# A nanobody against a Nitrosomonas phage tail assembly chaperone

The starting design was a nanobody (VHH) of 126 residues, seated by its CDR2 and CDR3 loops on a largely helical face of a phage tail assembly chaperone from Nitrosomonas. Every structure and outcome described here was computed, and none was confirmed by experiment.

Target sequence: MFKIEQQKTVIWPVPVSIPRDGGRITRSTFDAEFELLPQNEFTAIYQQDGGNDEDLLRRVLVGWQGVADPDGDPFDYSEERRELLIGIPYVRTALVSAYLDCSFGKAAARKN

Starting nanobody: QVQLVESGGGLVQAGGSLRLSCAVSGRTFSNYTMGWFRQAPGKEREFVAGIHWKVGLTYVADSAKGRFTISRDNAKNSVYLQMDSLKPEDTALYYCAALTSPSLNPKPSEGEYDYWGQGTQVTVSS

Predicted complex (target, then binder):
């Protein structure tokens, strides 16, 4: 039975591809707490003047676990720290990709 | 790798309609942004319309808003540009383009598109 969920958020893994010297990539994963938007709200973010991926993430990224600063200390979620993470291109790319997988499904083969 | 083949161009009277198709072959499309561009003789290539394949977000240039509609067909691996109420100013070579990125930012710059078709000519007579 499909049940409409009343939960506003979902905890979802975010695999990050971290660039390293010599074109090498290392992978690390943290968990994001995402608010899943209805289609009309999602579309509205990008259709407003100047709407972009950062605006999406400001709306839907409402928590995380498993993020550490360079010293290895926990980098706990805050809106200020969210701005720092989404300002890093490879982190922003990972977050957008993870949100799309979470909200629209991996290998989105849905007919429209 | 990825190949784009446009079709559907031709000669049409002002006020008429045409449907352009862009057949996409090669890799599976999960995070492609598809775009239509056009270039009239002596003018710079300009954006016409775009669609993000996975989520179906669309963008249409102001010059075409209300007249052109972009859509996709996953089963046929194709993107369409429905052009209605055509004007002589719409005469141009129309290109399909593709960009691989998870980003949904609107109107990626022309230089960001990785793959381009050869173009299909649209000519609108008075």
């Amino acid at each position: 039975m499909f049940k409409i969920e009343q939960q506003k958020t979902v905890i979802w893994p975010v695999p990050v591809s971290i660039p390293r010297d010599g074109g090498r990539i290392t992978r690390s994963t943290f968990d994001a707490e995402f608010e899943l938007l209805p289609q009309n709200e999602f579309t509205a973010i990008y259709q407003q003047d100047g709407g972009n991926d950062e605006d999406l993430l400001r709306r839907v990224l409402v928590g995380w676990q498993g993020v550490a600063d360079p010293d290895g200390d926990p980098f706990d979620y805050s809106e200020e720290r969210r701005e720092l993470l989404i300002g890093i291109p490879y982190v922003r790319t990972a977050l957008v990709s993870a949100y799309l997988d979470c909200s629209f499904g991996k290998a989105a083969a849905r007919k429209n | 790798q990825v190949q784009l083949v446009e079709s559907g161009g031709g000669l049409v009277q002002a006020g008429g309609s045409l449907r352009l198709s862009c057949a996409v072959s090669g890799r599976t499309f999960s995070n492609y942004t598809m775009g239509w561009f056009r270039q009239a003789p002596g003018k710079e290539r300009e954006f016409v319309a775009g669609i993000h394949w996975k989520v179906g977000l669309t963008y249409v240039a102001d010059s075409a808003k209300g007249r052109f509609t972009i859509s996709r067909d996953n089963a046929k691996n194709s993107v369409y540009l429905q052009m209605d109420s055509l004007k002589p100013e719409d005469t141009a070579l129309y290109y399909c383009a593709a960009l691989t990125s998870p980003s949904l930012n609107p109107k990626p710059s022309e230089g960001e598109y990785d793959y381009w078709g050869q173009g299909t000519q649209v000519t609108v007579s008075s």

Residues are numbered sequentially along each chain, without an antibody numbering scheme. In CDR3, binder L104 lay against target F42, Y46 and L100, while its backbone and the neighbouring S103 formed hydrogen bonds to target D53. On either side, binder P102 met target T93 and S97, and binder N105 met target N52 and D53.

In CDR2, binder V55 touched target F42 and F104, and binder L57 rested on target F42, T43 and Y46. Binder K54 ran past target L100, forming a salt bridge with D101 and a hydrogen bond to the backbone of G105.

Each round made substitutions in the best nanobody so far, called the template.

## 1. S103Y/N105R

The S103Y/N105R variant was assessed first, and its predicted binding was far weaker than that of the starting design. Binder S103 had hydrogen-bonded to target D53, while binder N105 had touched target N52 and D53 and bonded to the D53 backbone. The variant could not be placed reliably on the target. Arginine can pair with aspartate, but these much larger side chains may have crowded a closely fitted polar site. The template was unchanged.

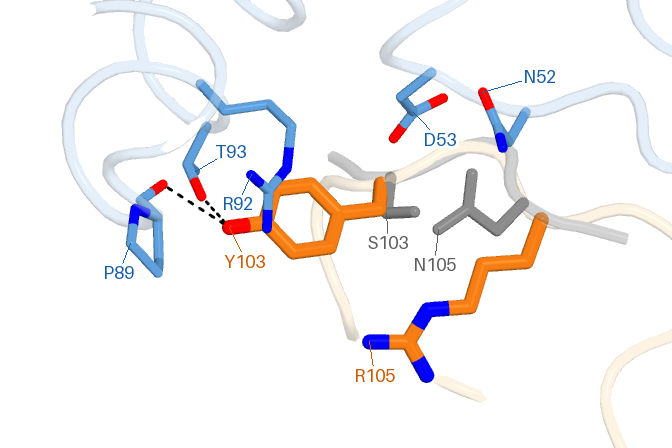
S103Y/N105R near target N52, D53 and T93, with old side chains in gray, new ones in orange and target residues in blue. Each close-up shows one of several predicted models, with close polar atoms joined by dashes; the text goes by what most predictions agree on, which may be fewer bonds.

## 2. N31T/K54R

The short version for N31T/K54R was likely better binding. Binder position 31, in CDR1, made no lasting target contact with either side chain. Binder R54 kept the lysine's packing on target L100 and salt bridge with D101, but lacked its bond to G105.

The nanobody also shifted. Binder Y59 gained contact with target Q47, binder L104 with target V96, and binder N105 with target Y46. Meanwhile binder V55 left target F42, and N105 lost its packing on target D53 and its bond to that residue's backbone. The new seating may explain the gain, although neither substitution was tested alone. Both entered the template.

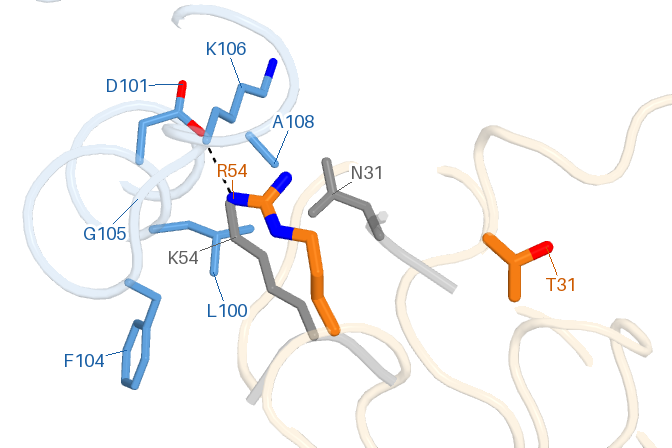
N31T/K54R, with target L100, D101, F104 and G105.

## 3. Y59R/L104I

Y59R/L104I could be called a heavy loser for predicted binding. Binder Y59 had touched target Q47, and binder L104 had nestled among target F42, Y46, V96 and L100. No dependable arrangement emerged for the variant, which was discarded. Isoleucine matches leucine in size but branches nearer the backbone, so it may have fitted this hydrophobic patch poorly. The new charge at position 59 could also have contributed.

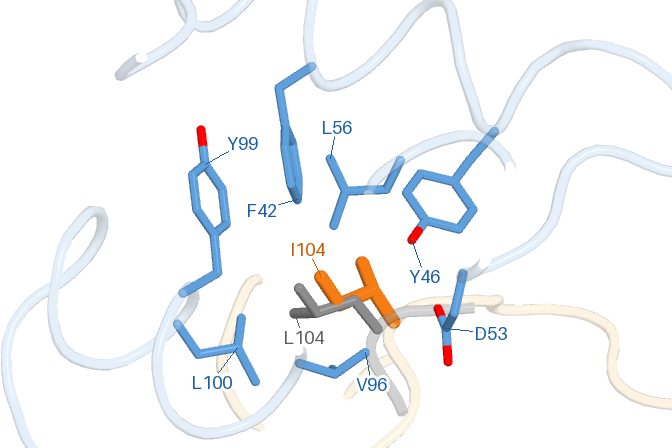
L104I among target F42, Y46, V96 and L100.

## 4. L104Y/K107H

Following L104Y/K107H, the complex was predicted to be far less stable, and its geometry became uncertain. Tyrosine brought a broad ring and a hydroxyl to the hydrophobic site that binder L104 had occupied. Histidine, shorter than lysine, may have been unable to keep the hydrogen bonds from binder K107 to the backbone of target Y46 and G51. Either change could account for the loss, and neither was kept.

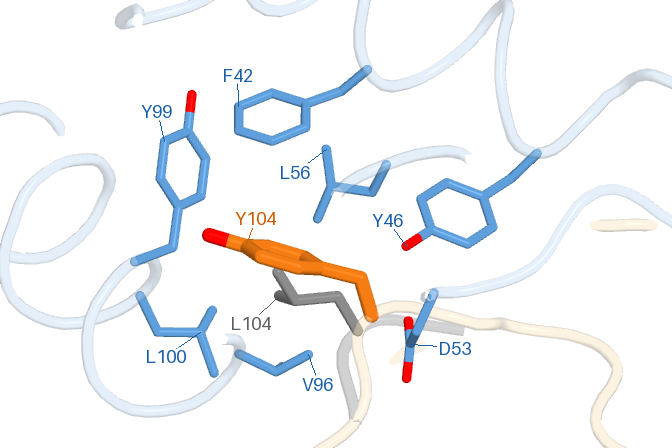
L104Y beside target F42, Y46, D53 and L100.

## 5. Y32W/P106L

The modelled grip of the Y32W/P106L variant loosened sharply. Binder Y32, in CDR1, had leaned on target L100, and binder P106 on target Y46. With no trustworthy structure for the variant, the cause could only be inferred: tryptophan may have been too bulky, or removing proline may have relaxed a useful bend in CDR3. The template stood.

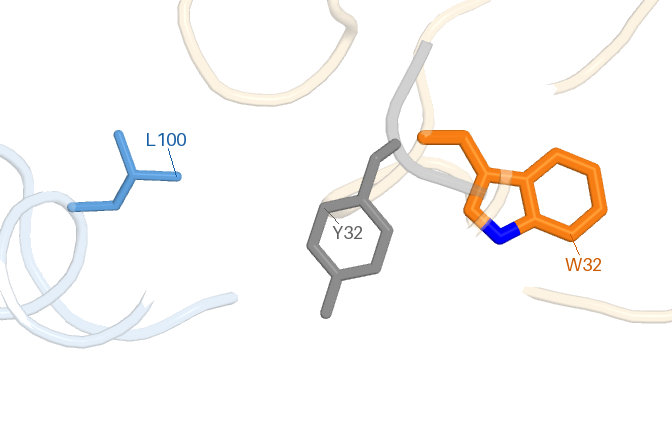
Y32W next to target L100.

## 6. L57I/L104H

For the L57I/L104H variant, computed binding was far weaker than that of the template. Both binder leucines had pressed against target F42 and Y46, and without them the nanobody found no well-defined seat. Polar histidine was plausibly a poor match for the nonpolar surroundings of position 104, though its effect could not be separated from the altered branching at position 57. Both substitutions were dropped.

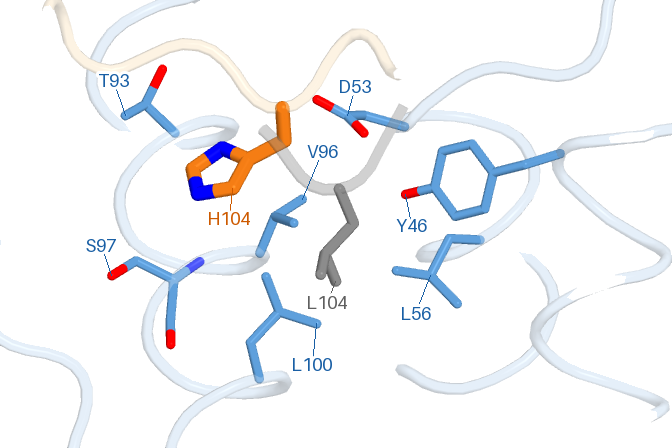
L104H with target Y46, D53, V96 and L100.

## 7. L57Q/N105Q

In brief, L57Q/N105Q likely meant much worse binding. Binder L57 had covered target F42, T43 and Y46, while binder N105 had touched Y46 and bonded through its own backbone to target D53. The new contacts could not be established. Glutamine at position 57 offered a polar amide to a largely aromatic surface, and the extra methylene at position 105 may have disturbed the fit near D53. The pair was set aside.

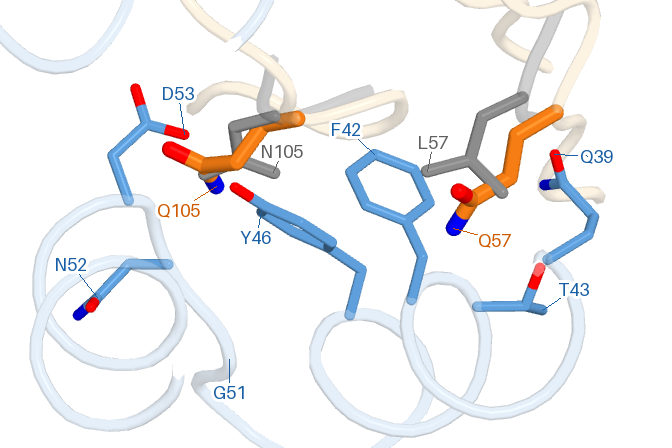
L57Q/N105Q near target F42, T43, Y46 and D53.

## 8. P102A/N105F

P102A/N105F counted as a major setback for predicted binding and was not retained. Binder P102 had rested on target T93, and binder N105 on target Y46, but the variant had no clear docking position. Alanine removed a backbone restraint just as phenylalanine added bulk, and either might have displaced the intervening stretch of CDR3 from target D53.

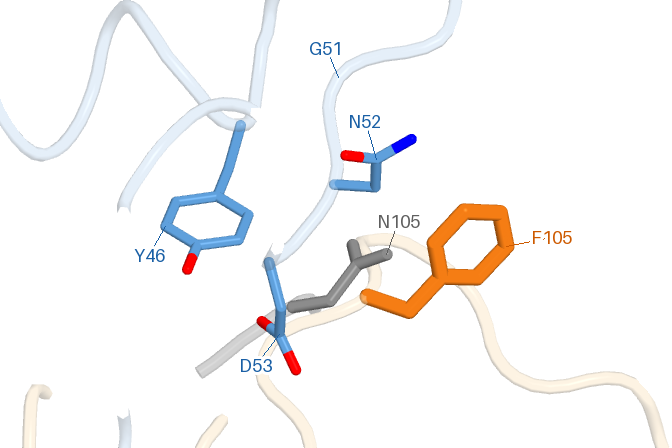
N105F beside target Y46, G51, N52 and D53.

## 9. Y32I/P106Q

After Y32I/P106Q, the modelled complex was much less stable, with no reliable orientation for the nanobody. As in round 5, the contacts at stake were binder Y32 with target L100 and binder P106 with target Y46. A similar result from different chemistry suggested that at least one of the original rings mattered, without showing which. The template kept both.

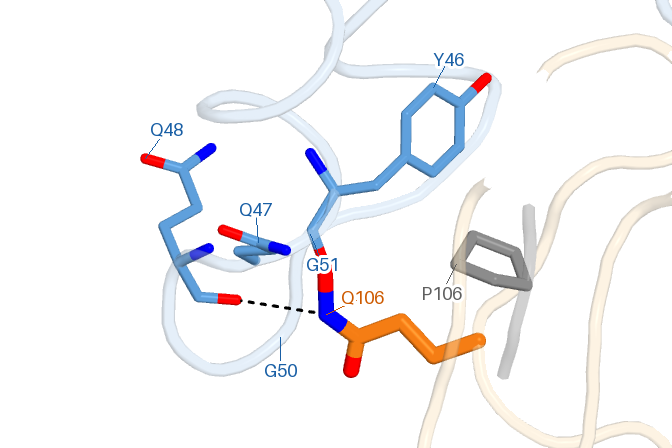
P106Q near target Y46, Q47 and G51.

## 10. L104M/N105I

With L104M/N105I, the predicted grip on the target slackened greatly, and the new contacts were unresolved. Methionine is hydrophobic but more flexible than leucine, and may have fitted less snugly against target F42, Y46, V96 and L100. Isoleucine at binder position 105 may also have constrained the backbone that bonded to target D53. Neither substitution went forward.

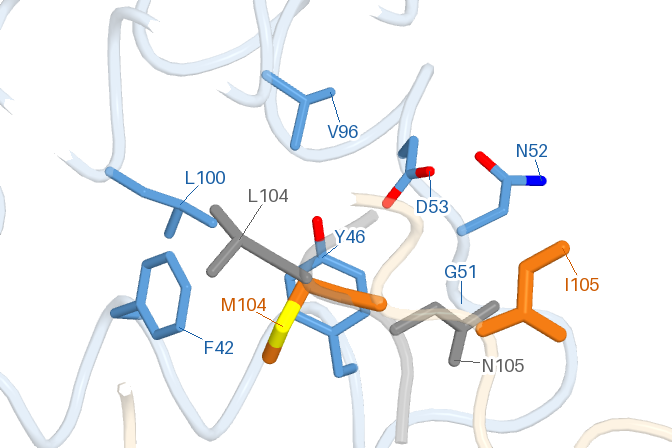
L104M/N105I among target F42, Y46, D53, V96 and L100.

## 11. P102Y

The P102Y variant was assessed next, and its expected binding was far weaker than the template's. Here the loss belonged to a single substitution. Binder P102 had made a compact contact with target T93, whereas the tyrosine variant could not be positioned with confidence. The site may have needed proline's rigidity, its small size or both, and proline stayed.

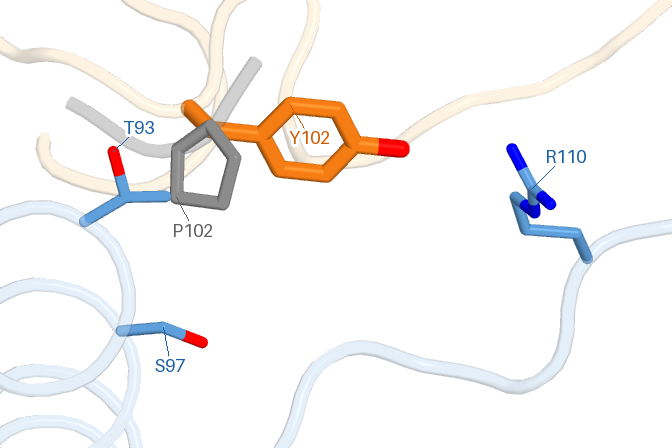
P102Y with target T93, S97 and R110.

## 12. H52Y/L57V

The verdict on H52Y/L57V was likely much worse binding. Binder H52 had touched target L100, and binder L57 had spanned target F42, T43 and Y46. No convincing complex was obtained. Valine may have been too short to replace leucine, or tyrosine too large for the space beside L100, and the template remained as it was.

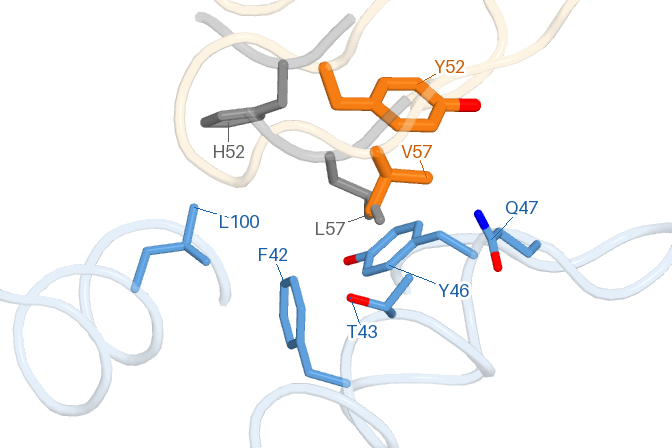
H52Y/L57V near target F42, T43, Y46 and L100.

## 13. R54N/L104V

R54N/L104V rated as a loser for predicted binding, by a wide margin. Binder R54 had reached target L100 and D101, and binder L104 had occupied the patch around target F42 and V96. Both replacements were shorter, so reduced packing was a reasonable explanation, though the variant's placement was too uncertain to confirm it. Neither was adopted.

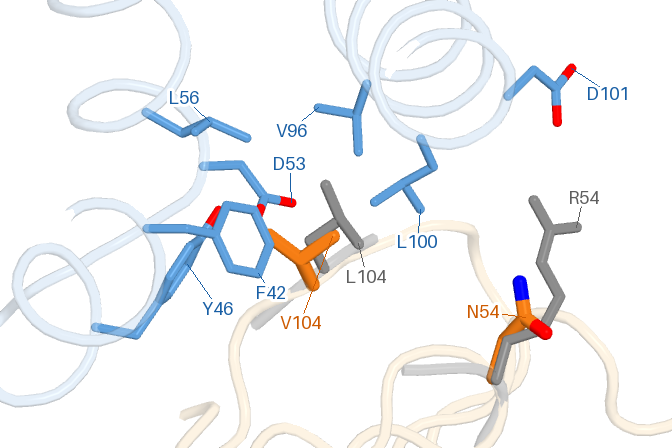
R54N/L104V with target F42, Y46, V96, L100 and D101.

## 14. Y32F/Y59F

Following Y32F/Y59F, the computed complex was less stable. Each substitution removed only a hydroxyl, yet binder F32 no longer held the contact with target L100, and binder F59 lay on target Y46 instead of Q47.

As the nanobody moved, binder R54 gained a hydrogen bond to the backbone of target L100, binder V55 regained target F42, and the backbone of binder N74 bonded to target R110. However, binder L104 lost target V96, and binder N105 lost both its contact with target Y46 and its backbone bond to D53. The losses apparently outweighed the gains, and the template kept its tyrosines.

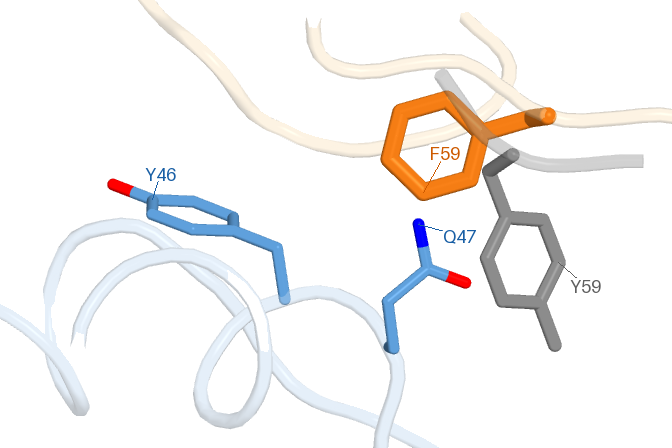
Y59F beside target Y46 and Q47.

## 15. S101T

The predicted grip of the S101T variant tightened. Neither serine nor threonine at this CDR3 position touched the target consistently, so the contacts did not explain the gain. Threonine's branched side chain may have steadied the loop just ahead of binder P102. The substitution joined N31T/K54R in the template.

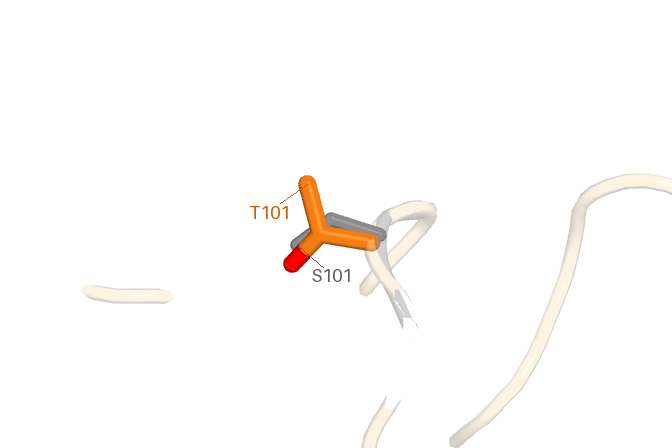
S101T, with no target residue close enough to be drawn.

## 16. S103N/L104Y

For S103N/L104Y, modelled binding was far weaker than that of the new template. Binder S103 had bonded to target D53, and binder L104 had sat against target F42, Y46, L56, V96 and L100. The variant lacked a credible binding position and was rejected. Tyrosine at position 104 had now fared badly with two different partners, which suggested a poor fit, although asparagine could also have disrupted the bond to D53.

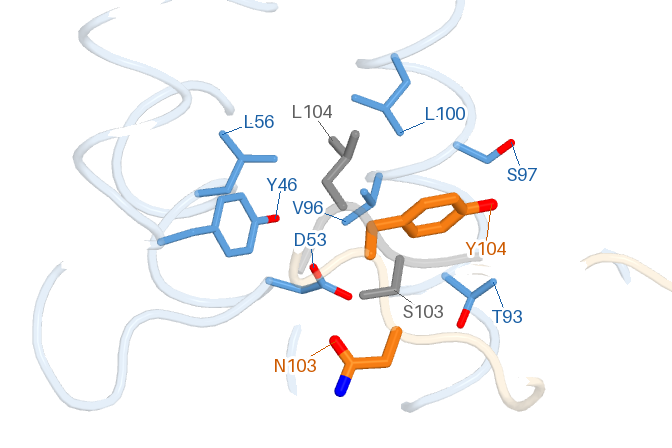
S103N/L104Y near target Y46, D53, L56, V96 and L100.

## 17. R54S/P106Y

The short version for R54S/P106Y was likely far worse binding, and no firm picture of the complex emerged. Serine was probably too small to reproduce the packing of binder R54 on target L100. Tyrosine at binder position 106 replaced a compact, rigid contact with target Y46 and may have reshaped the loop. The template was retained.

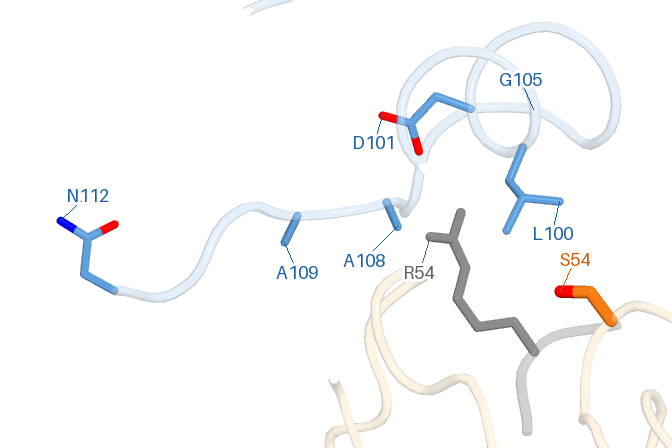
R54S beside target L100, D101 and G105.

## 18. H52S/R54Y

H52S/R54Y could be called a winner for predicted binding. Binder S52 gave up the histidine's contact with target L100. Binder Y54 lost the salt bridge with target D101, but stayed on L100 and added packing against target K106 and R110.

The salt bridge was therefore dispensable in this setting. An aromatic ring can lie favourably along lysine and arginine side chains, which may have repaid the loss, and the smaller residue at position 52 may have eased the fit. Their separate effects were unknown, and both entered the template.

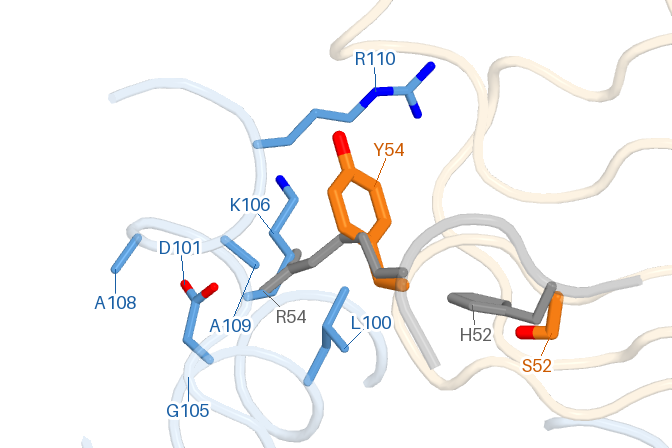
H52S/R54Y with target L100, D101, K106 and R110.

## 19. V55N/S103P

Following V55N/S103P, the complex was expected to be far less stable, and its structure was poorly defined. Binder V55 had touched target F42 and F104, aromatic partners probably ill suited to polar asparagine. Proline removed the hydrogen-bond donors that binder S103 could offer target D53, and also restricted the backbone. Neither substitution was kept.

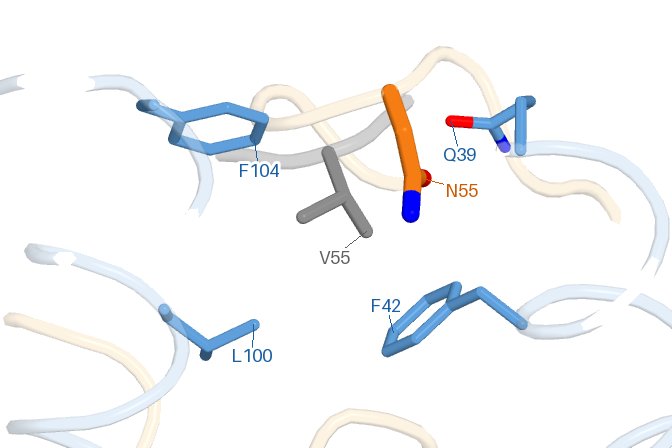
V55N near target Q39, F42, L100 and F104.

## The final design and what the target favoured

The best design was the template from round 18. It differed from the start by N31T/H52S/K54Y/S101T, was predicted to bind far better, and had a confidently modelled interface.

Final nanobody: QVQLVESGGGLVQAGGSLRLSCAVSGRTFSTYTMGWFRQAPGKEREFVAGISWYVGLTYVADSAKGRFTISRDNAKNSVYLQMDSLKPEDTALYYCAALTTPSLNPKPSEGEYDYWGQGTQVTVSS

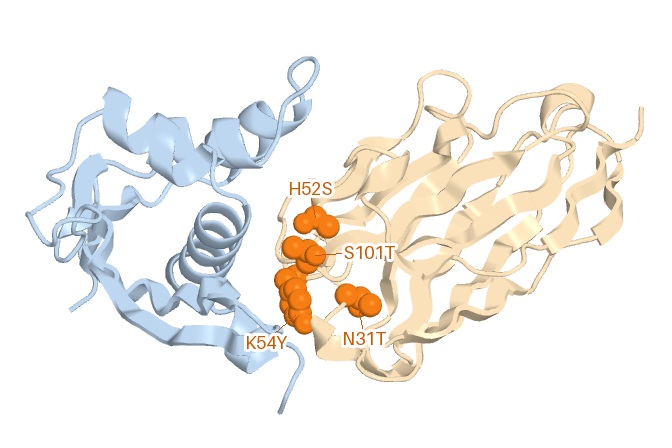
The whole final complex, with the target in pale blue, the binder in pale orange and the side chains that differ from the start as orange spheres.

The predictions favoured an intact CDR3 segment from binder P102 to P106. Leucine at position 104 covered target F42, V96 and L100, while binder S103 and the backbones of L104 and N105 bonded to target D53. Binder P102 rested on target T93 and S97, and binder N105 and P106 on target Y46. Every variant that altered this segment fared far worse, even with similar hydrophobic residues at position 104, although only P102Y was tested alone. Just outside it, threonine was preferred to serine at binder position 101 despite making no steady contact.

Around that core, the predictions favoured aliphatic side chains on the target's aromatic rings, with binder V55 on target F42 and F104 and binder L57 on target Y46 and the adjacent T43. They also favoured tyrosine at binder position 54, paired with serine at 52, to span target L100, K106 and R110, along with the original tyrosines at binder positions 32 and 59. On the evidence of paired substitutions, the changes to avoid were polar amides at binder positions 55 and 57, short side chains at 54, and any added bulk or altered shape in the CDR3 segment that held target D53.